# Editing a helical minibinder against a YCII-related domain

The target was a YCII-related domain-containing protein, and the sequence used here may cover only one of its domains.

Target sequence: MYLVHAALQPVPPGRPLPADARELLRSAVRPEDRVEHVVVHPEAFPDPVLGVYLLADSLAAAESRTAGFCRRALATVPEFAGWTATKVAAPLVTPFYERLLSAPAGPGRNGPGTFPSS

Its binding site combined strands bearing histidine and tyrosine with nearby loops and a largely hydrophobic helical surface. The binder was a 66-residue protein with two helices.

Starting binder sequence: SKEMRRLAINASRVAIEDLYEMIKIFQRQLKNPNISKKDRKDHKQNVKEDKKARAAFKKLLAALLS

Folding the sequences together gives this model.
């Protein structure tokens, strides 16, 4: 299980997220995406954040699969016309918390309380 | 600086929410009697670690807001 973030950016800037953004993006999930859960952080700064919880064989694969999902979902969901996903990566906790969050995590996991080894 | 504090507040709130959702996912999977013995052990450990991390971020957020 991996968590990957993507920043959601509208063109032009300043447009609010679509109503029911989480449900719309959830409905775009296909079985081959291996997505377990989708969350939206509408108040994240500087941009709203999409969180994708998915099964993958590595962090790099999770990031690649999430990027592909974002491109497809934003291209196919009409309410997301003119939106892009950027900064597709596992969330980075703050550097001063890295020592506190160095506790081991289970295989294939990269949640906010853990750091990927690569 | 005020910008760095604002970024830290927002990052902490997002982390608290992410850890909550991750805990719920693992707890739901632990209710499935068909998960492997290895997955059950791993999920129990992940819930424990996520709860600890979430509490730490809640303390940091409280300090940042004071």
């Amino acid at each position: 299980m991996y968590l990957v973030h993507a920043a959601l950016q509208p063109v032009p800037p300043g447009r609010p997220l679509p109503a029911d953004a989480r449900e719309l993006l959830r409905s775009a999930v296909r079985p081959e995406d291996r997505v377990e859960h989708v969350v939206v952080h509408p108040e994240a700064f500087p941009d709203p954040v999409l969180g994708v919880y998915l099964l993958a064989d590595s962090l790099a694969a999770a990031e690649s699969r999430t990027a592909g999902f974002c491109r497809r979902a934003l291209a196919t969901v009409p309410e997301f016309a003119g939106w892009t996903a950027t900064k597709v990566a596992a969330p980075l906790v703050t550097p001063f918390y890295e020592r506190l969050l160095s506790a081991p995590a289970g295989p294939g996991r990269n949640g906010p309380g853990t750091f990927p080894s690569s | 600086s005020k910008e760095m504090r604002r970024l830290a507040i927002n990052a902490s709130r997002v982390a608290i929410e992410d850890l909550y959702e991750m805990i719920k996912i693992f707890q739901r999977q632990l209710k499935n009697p068909n998960i492997s013995k290895k997955d059950r052990k791993d999920h129990k450990q992940n819930v424990k670690e996520d709860k600890k991390a979430r509490a730490a971020f809640k303390k940091l957020l409280a300090a940042l807001l004071s």

Binder helix 1 lay across target H37, H41 and Y53 and reached F45, while helix 2 met target F96, Y97 and R109. All structures and binding effects below came from computational prediction, and none was measured in a laboratory. Each step edited the best binder so far, called the parent sequence.

## Step 1: N46L+A56E

With N46L+A56E introduced, predicted affinity held steady, and the parent sequence stayed. In helix 2, binder N46 had rested against target R109, which leucine only grazed in a shifted pose. Neither alanine nor glutamate at position 56 made a lasting contact.

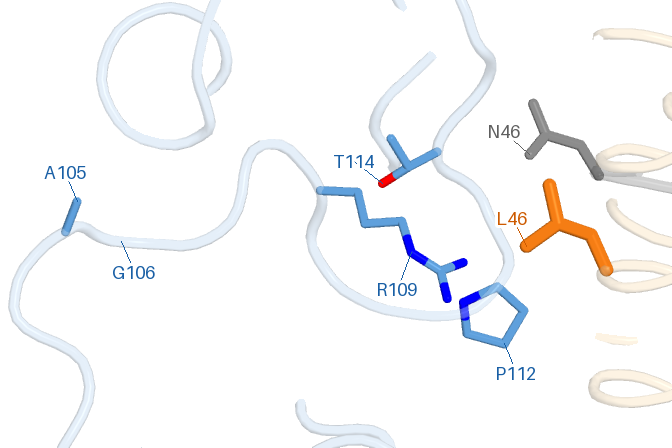
N46L is shown with the old side chain in gray, the new one in orange and target residues, including R109 and P112, in blue. These views use one predicted model apiece and draw its polar contacts as dashes; some don't hold up in repeat predictions, and the text doesn't count them.

## Step 2: L19F+L60G

With L19F+L60G in place, the binder underperformed the parent sequence in the prediction and was set aside. Binder L19 had touched target P112, and binder L60 target F96, but the variant could not be placed reliably. Phenylalanine may have crowded the loop, or glycine may have cost hydrophobic contact and helix stability.

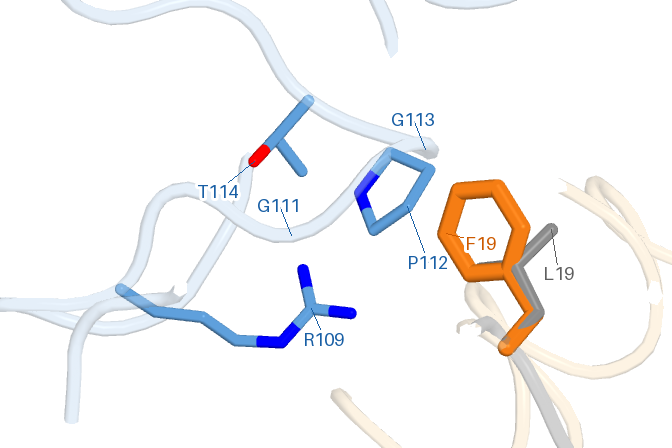
L19F is overlaid on the earlier pose near target R109, P112 and G113.

## Step 3: D50S

Our model suggested that D50S did not affect recognition of the target, so aspartate stayed. Binder D50 had formed a salt bridge with target R109, whereas serine found no stable partner and the pose moved. That charge pair appeared dispensable in this design.

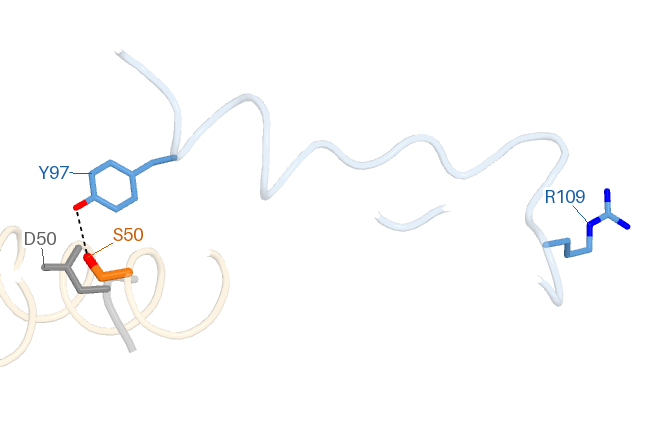
D50S is shown with target Y97 and R109.

## Step 4: V14A

The V14A variant was predicted to bind far less strongly than the parent sequence and was dropped. Binder V14, in helix 1, had packed against target H41, and with alanine no dependable pose emerged. A lone methyl group was probably too small to cover the histidine ring.

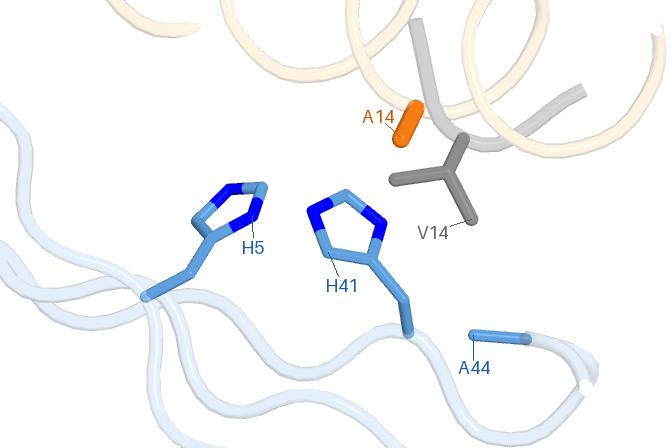
V14A is shown with target H5, H41 and A44.

## Step 5: Q29K

Per the model, Q29K probably boosted affinity, and it entered the parent sequence. Binder Q29 had only brushed target M1 and E36. As the pose shifted, lysine formed a salt bridge with E36, suggesting that a long, positively charged side chain suited this acidic spot.

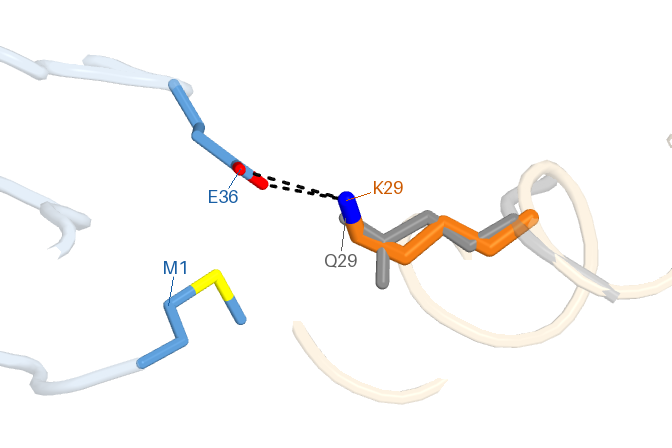
Q29K is shown with target M1 and E36.

## Step 6: M22G

With M22G introduced, computed affinity fell sharply, so methionine stayed. Binder M22 had lain against target Y53, and the variant had no reliable placement. Glycine removes the side chain and makes the backbone more flexible, so both packing and helix 1 itself may have suffered.

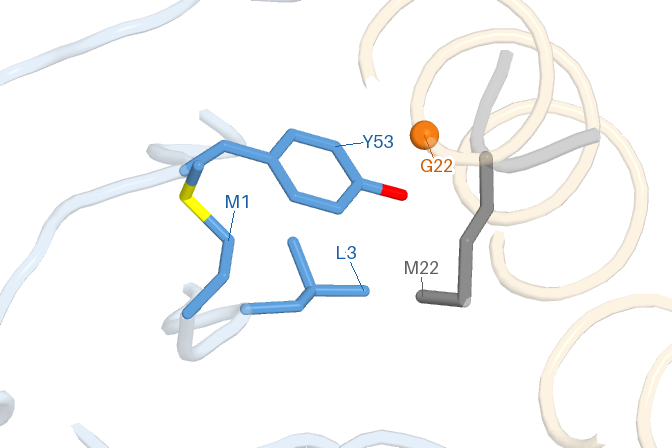
M22G is shown with target M1, L3 and Y53.

## Step 7: N10K+K29H

With N10K+K29H in place, the modelled binder fell far short of the parent sequence and was discarded. Binder N10 had touched target A44 and F45 and hydrogen-bonded to the F45 backbone, while binder K29 had paired with target E36. The new pose was uncertain. Lysine may have been too long for the loop, and the shorter, mostly neutral histidine may have lost the salt bridge, but these effects could not be separated.

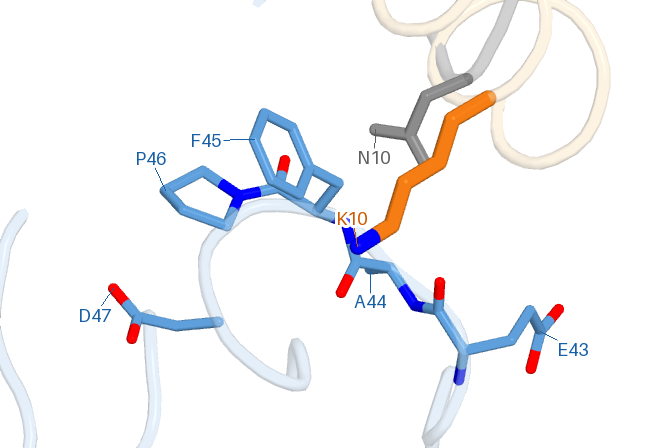
N10K is overlaid on the earlier pose near target E43, A44 and F45.

## Step 8: F26Y

Our model suggested that F26Y enhanced recognition of the target, and it was carried forward alongside Q29K. Both rings at this helix 1 position packed against target M1, although the pose changed. Tyrosine adds a hydroxyl capable of hydrogen bonding, but the contacts did not explain the gain.

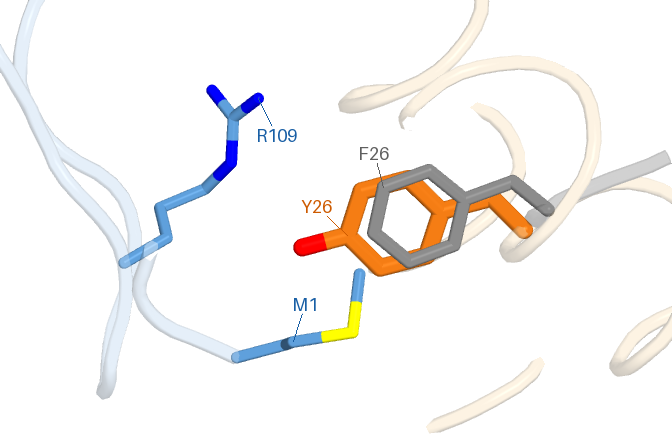
F26Y is shown with target M1 and R109.

## Step 9: E21R+F57I

In the prediction, E21R+F57I seemed to bind much less strongly than the parent sequence, and neither edit was kept. Binder E21 had hydrogen-bonded to target H37 and touched V39 and Y53, while binder F57 had leaned on target Y97. No trustworthy pose remained. The charge reversal, the lost aromatic ring or both could have been responsible.

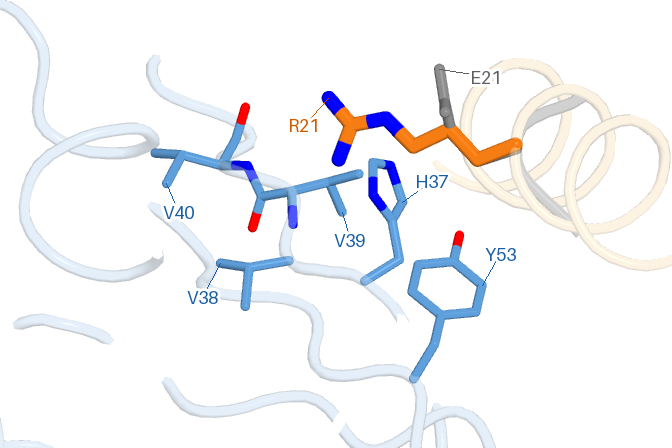
E21R is overlaid on the earlier pose near target H37, V39 and Y53.

## Step 10: I9V+K38M

Per the model, I9V+K38M probably did not alter affinity, and the parent sequence stood. Binder positions 9, in helix 1, and 38, in helix 2, had no persistent target contact before or after, which likely explained their tolerance.

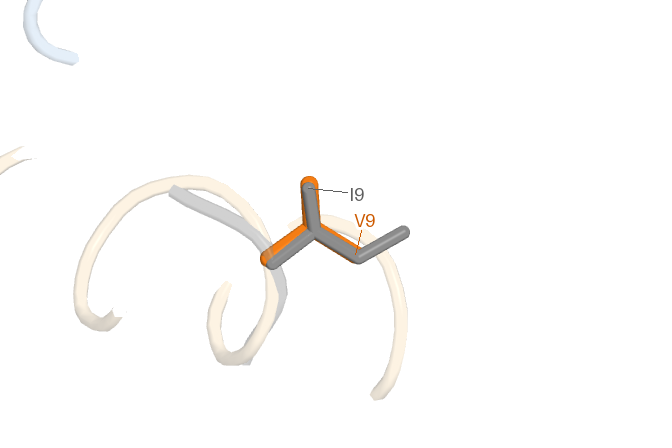
I9V is shown with no target residue near enough to draw.

## Step 11: E17L

With E17L introduced, predicted affinity dropped steeply, and glutamate was retained. Binder E17, in helix 1, had both packed against and hydrogen-bonded to target H41, whereas the variant could not be positioned with confidence. Leucine's side chain cannot accept a hydrogen bond, so the histidine probably needed a polar partner here.

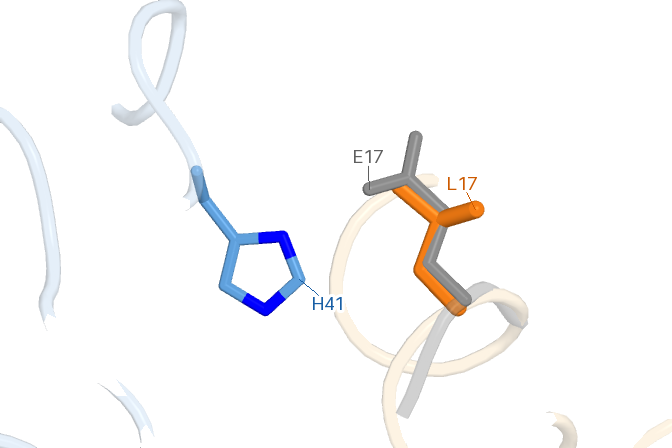
E17L is overlaid on the earlier pose beside target H41.

## Step 12: V14T

With V14T in place, the binder matched the parent sequence in the model, and valine stayed. Threonine preserved the packing against target H41, and binder Y26 gained a hydrogen bond to target R109. Since threonine resembles valine in shape, the contrast with alanine suggested that size and branching mattered more than strict hydrophobicity.

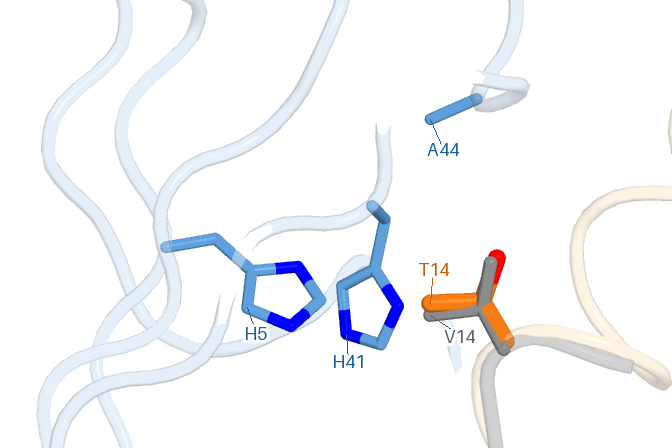
V14T is shown with target H5, H41 and A44.

## Step 13: L64F

Our model suggested that L64F left recognition essentially unchanged, and it was not adopted. Near the end of binder helix 2, neither leucine nor phenylalanine engaged the target consistently, so the larger ring apparently had little to offer.

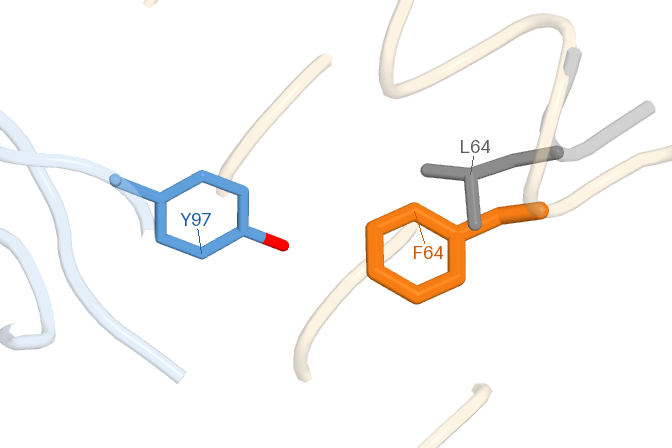
L64F is shown with target Y97.

## Step 14: N10S+S12V

The N10S+S12V variant was predicted to bind more strongly than the parent sequence and replaced it. Binder S10 kept asparagine's packing against target F45 and its hydrogen bond to that backbone, while giving up contacts with target E43 and A44. Binder V12 grazed target V93, where serine had made no regular contact.

The pose shifted, bringing binder E3, A15 and L19 against target F45, V93 and P112, respectively, while binder E21 left target Y53. This reseating of helix 1 may have produced the gain, though neither edit could be credited alone.

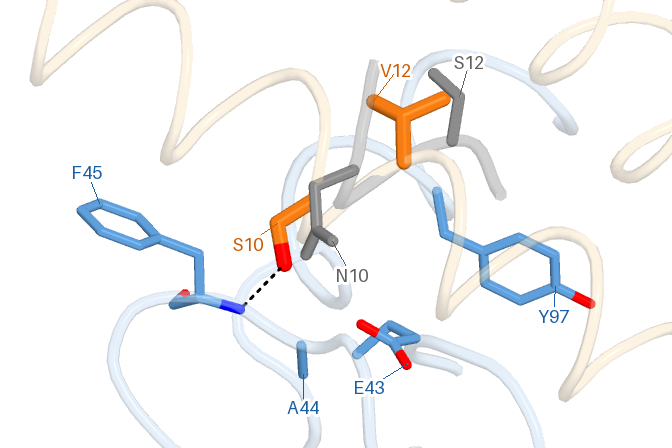
N10S+S12V is shown with target E43, A44, F45 and Y97.

## Step 15: Y26M+K29T

Per the model, Y26M+K29T probably lowered affinity, and the pair was rejected. Binder position 26 traded target M1 for L100, and threonine lost lysine's salt bridge to target E36. In the altered pose, binder M22 reached target L3, but binder L19, E49 and K52 parted from target P112, R109 and L101, respectively. The cost may therefore have been spread across both helices.

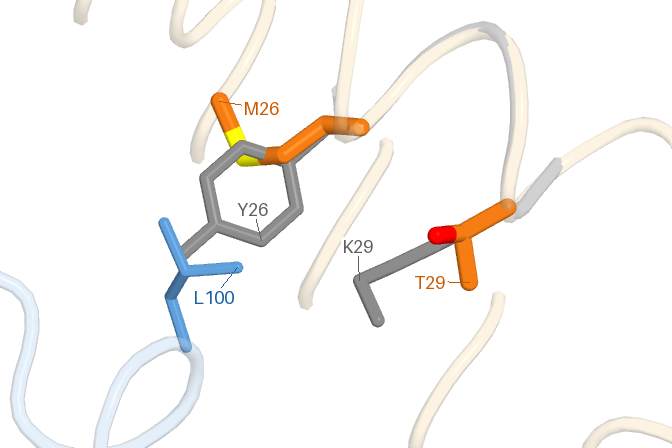
Y26M+K29T is shown near target L100, with the old binder overlaid on the new pose.

## Step 16: A15Y

With A15Y introduced, computed affinity stayed level, and alanine was kept. In helix 1, tyrosine retained alanine's contact with target V93 and also reached P91. Meanwhile, binder D50 lost a hydrogen bond to target Y97, and binder K52 left target L101. The gains and losses may have cancelled.

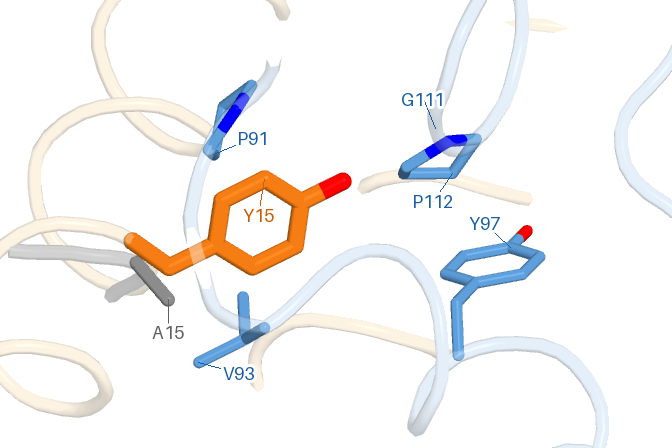
A15Y is shown with target P91, V93 and Y97.

## What the predictions favored

The best design carried Q29K, F26Y and N10S+S12V. It ranked far above the start in predicted binding, and its interface was modelled with confidence.

Final binder sequence: SKEMRRLAISAVRVAIEDLYEMIKIYQRKLKNPNISKKDRKDHKQNVKEDKKARAAFKKLLAALLS

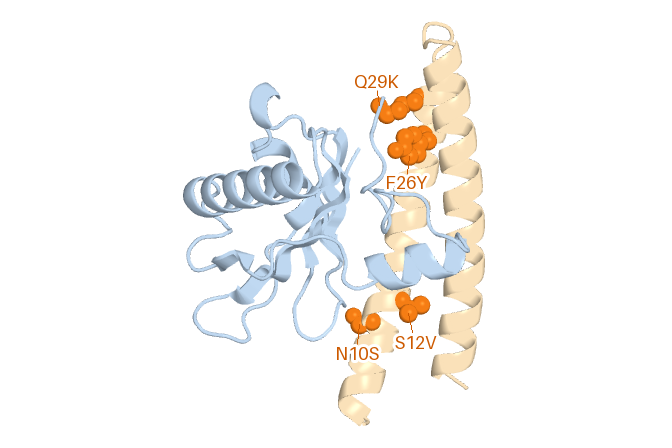
The final complex is shown with the target in pale blue, the binder in pale orange and side chains that differ from the start as orange spheres.

In the predictions, binder helix 1 carried much of the interface, presenting acidic side chains to the target's histidines: E17 to H41, D18 (never edited) to H5 and H41, and E21 to H37. Around them, the model favored a small branched residue at binder position 14, methionine over glycine at 22, tyrosine at 26 and lysine at 29 opposite target E36. Serine at 10, by the target's F45 loop, and valine at 12 were favored as a pair. On helix 2, hydrophobic F57 and L60 covered the target's aromatic patch around F96 and Y97, though neither was edited alone.

The predictions argued against shrinking binder position 14 to alanine or 22 to glycine, and against replacing E17 with leucine. They also disfavored L19F+L60G, N10K+K29H, E21R+F57I and Y26M+K29T as pairs, while edits confined to positions off the interface changed little. Overall, they favored polar partners for the target's histidines, a positive charge by its E36 and well-fitted packing against its aromatic rings.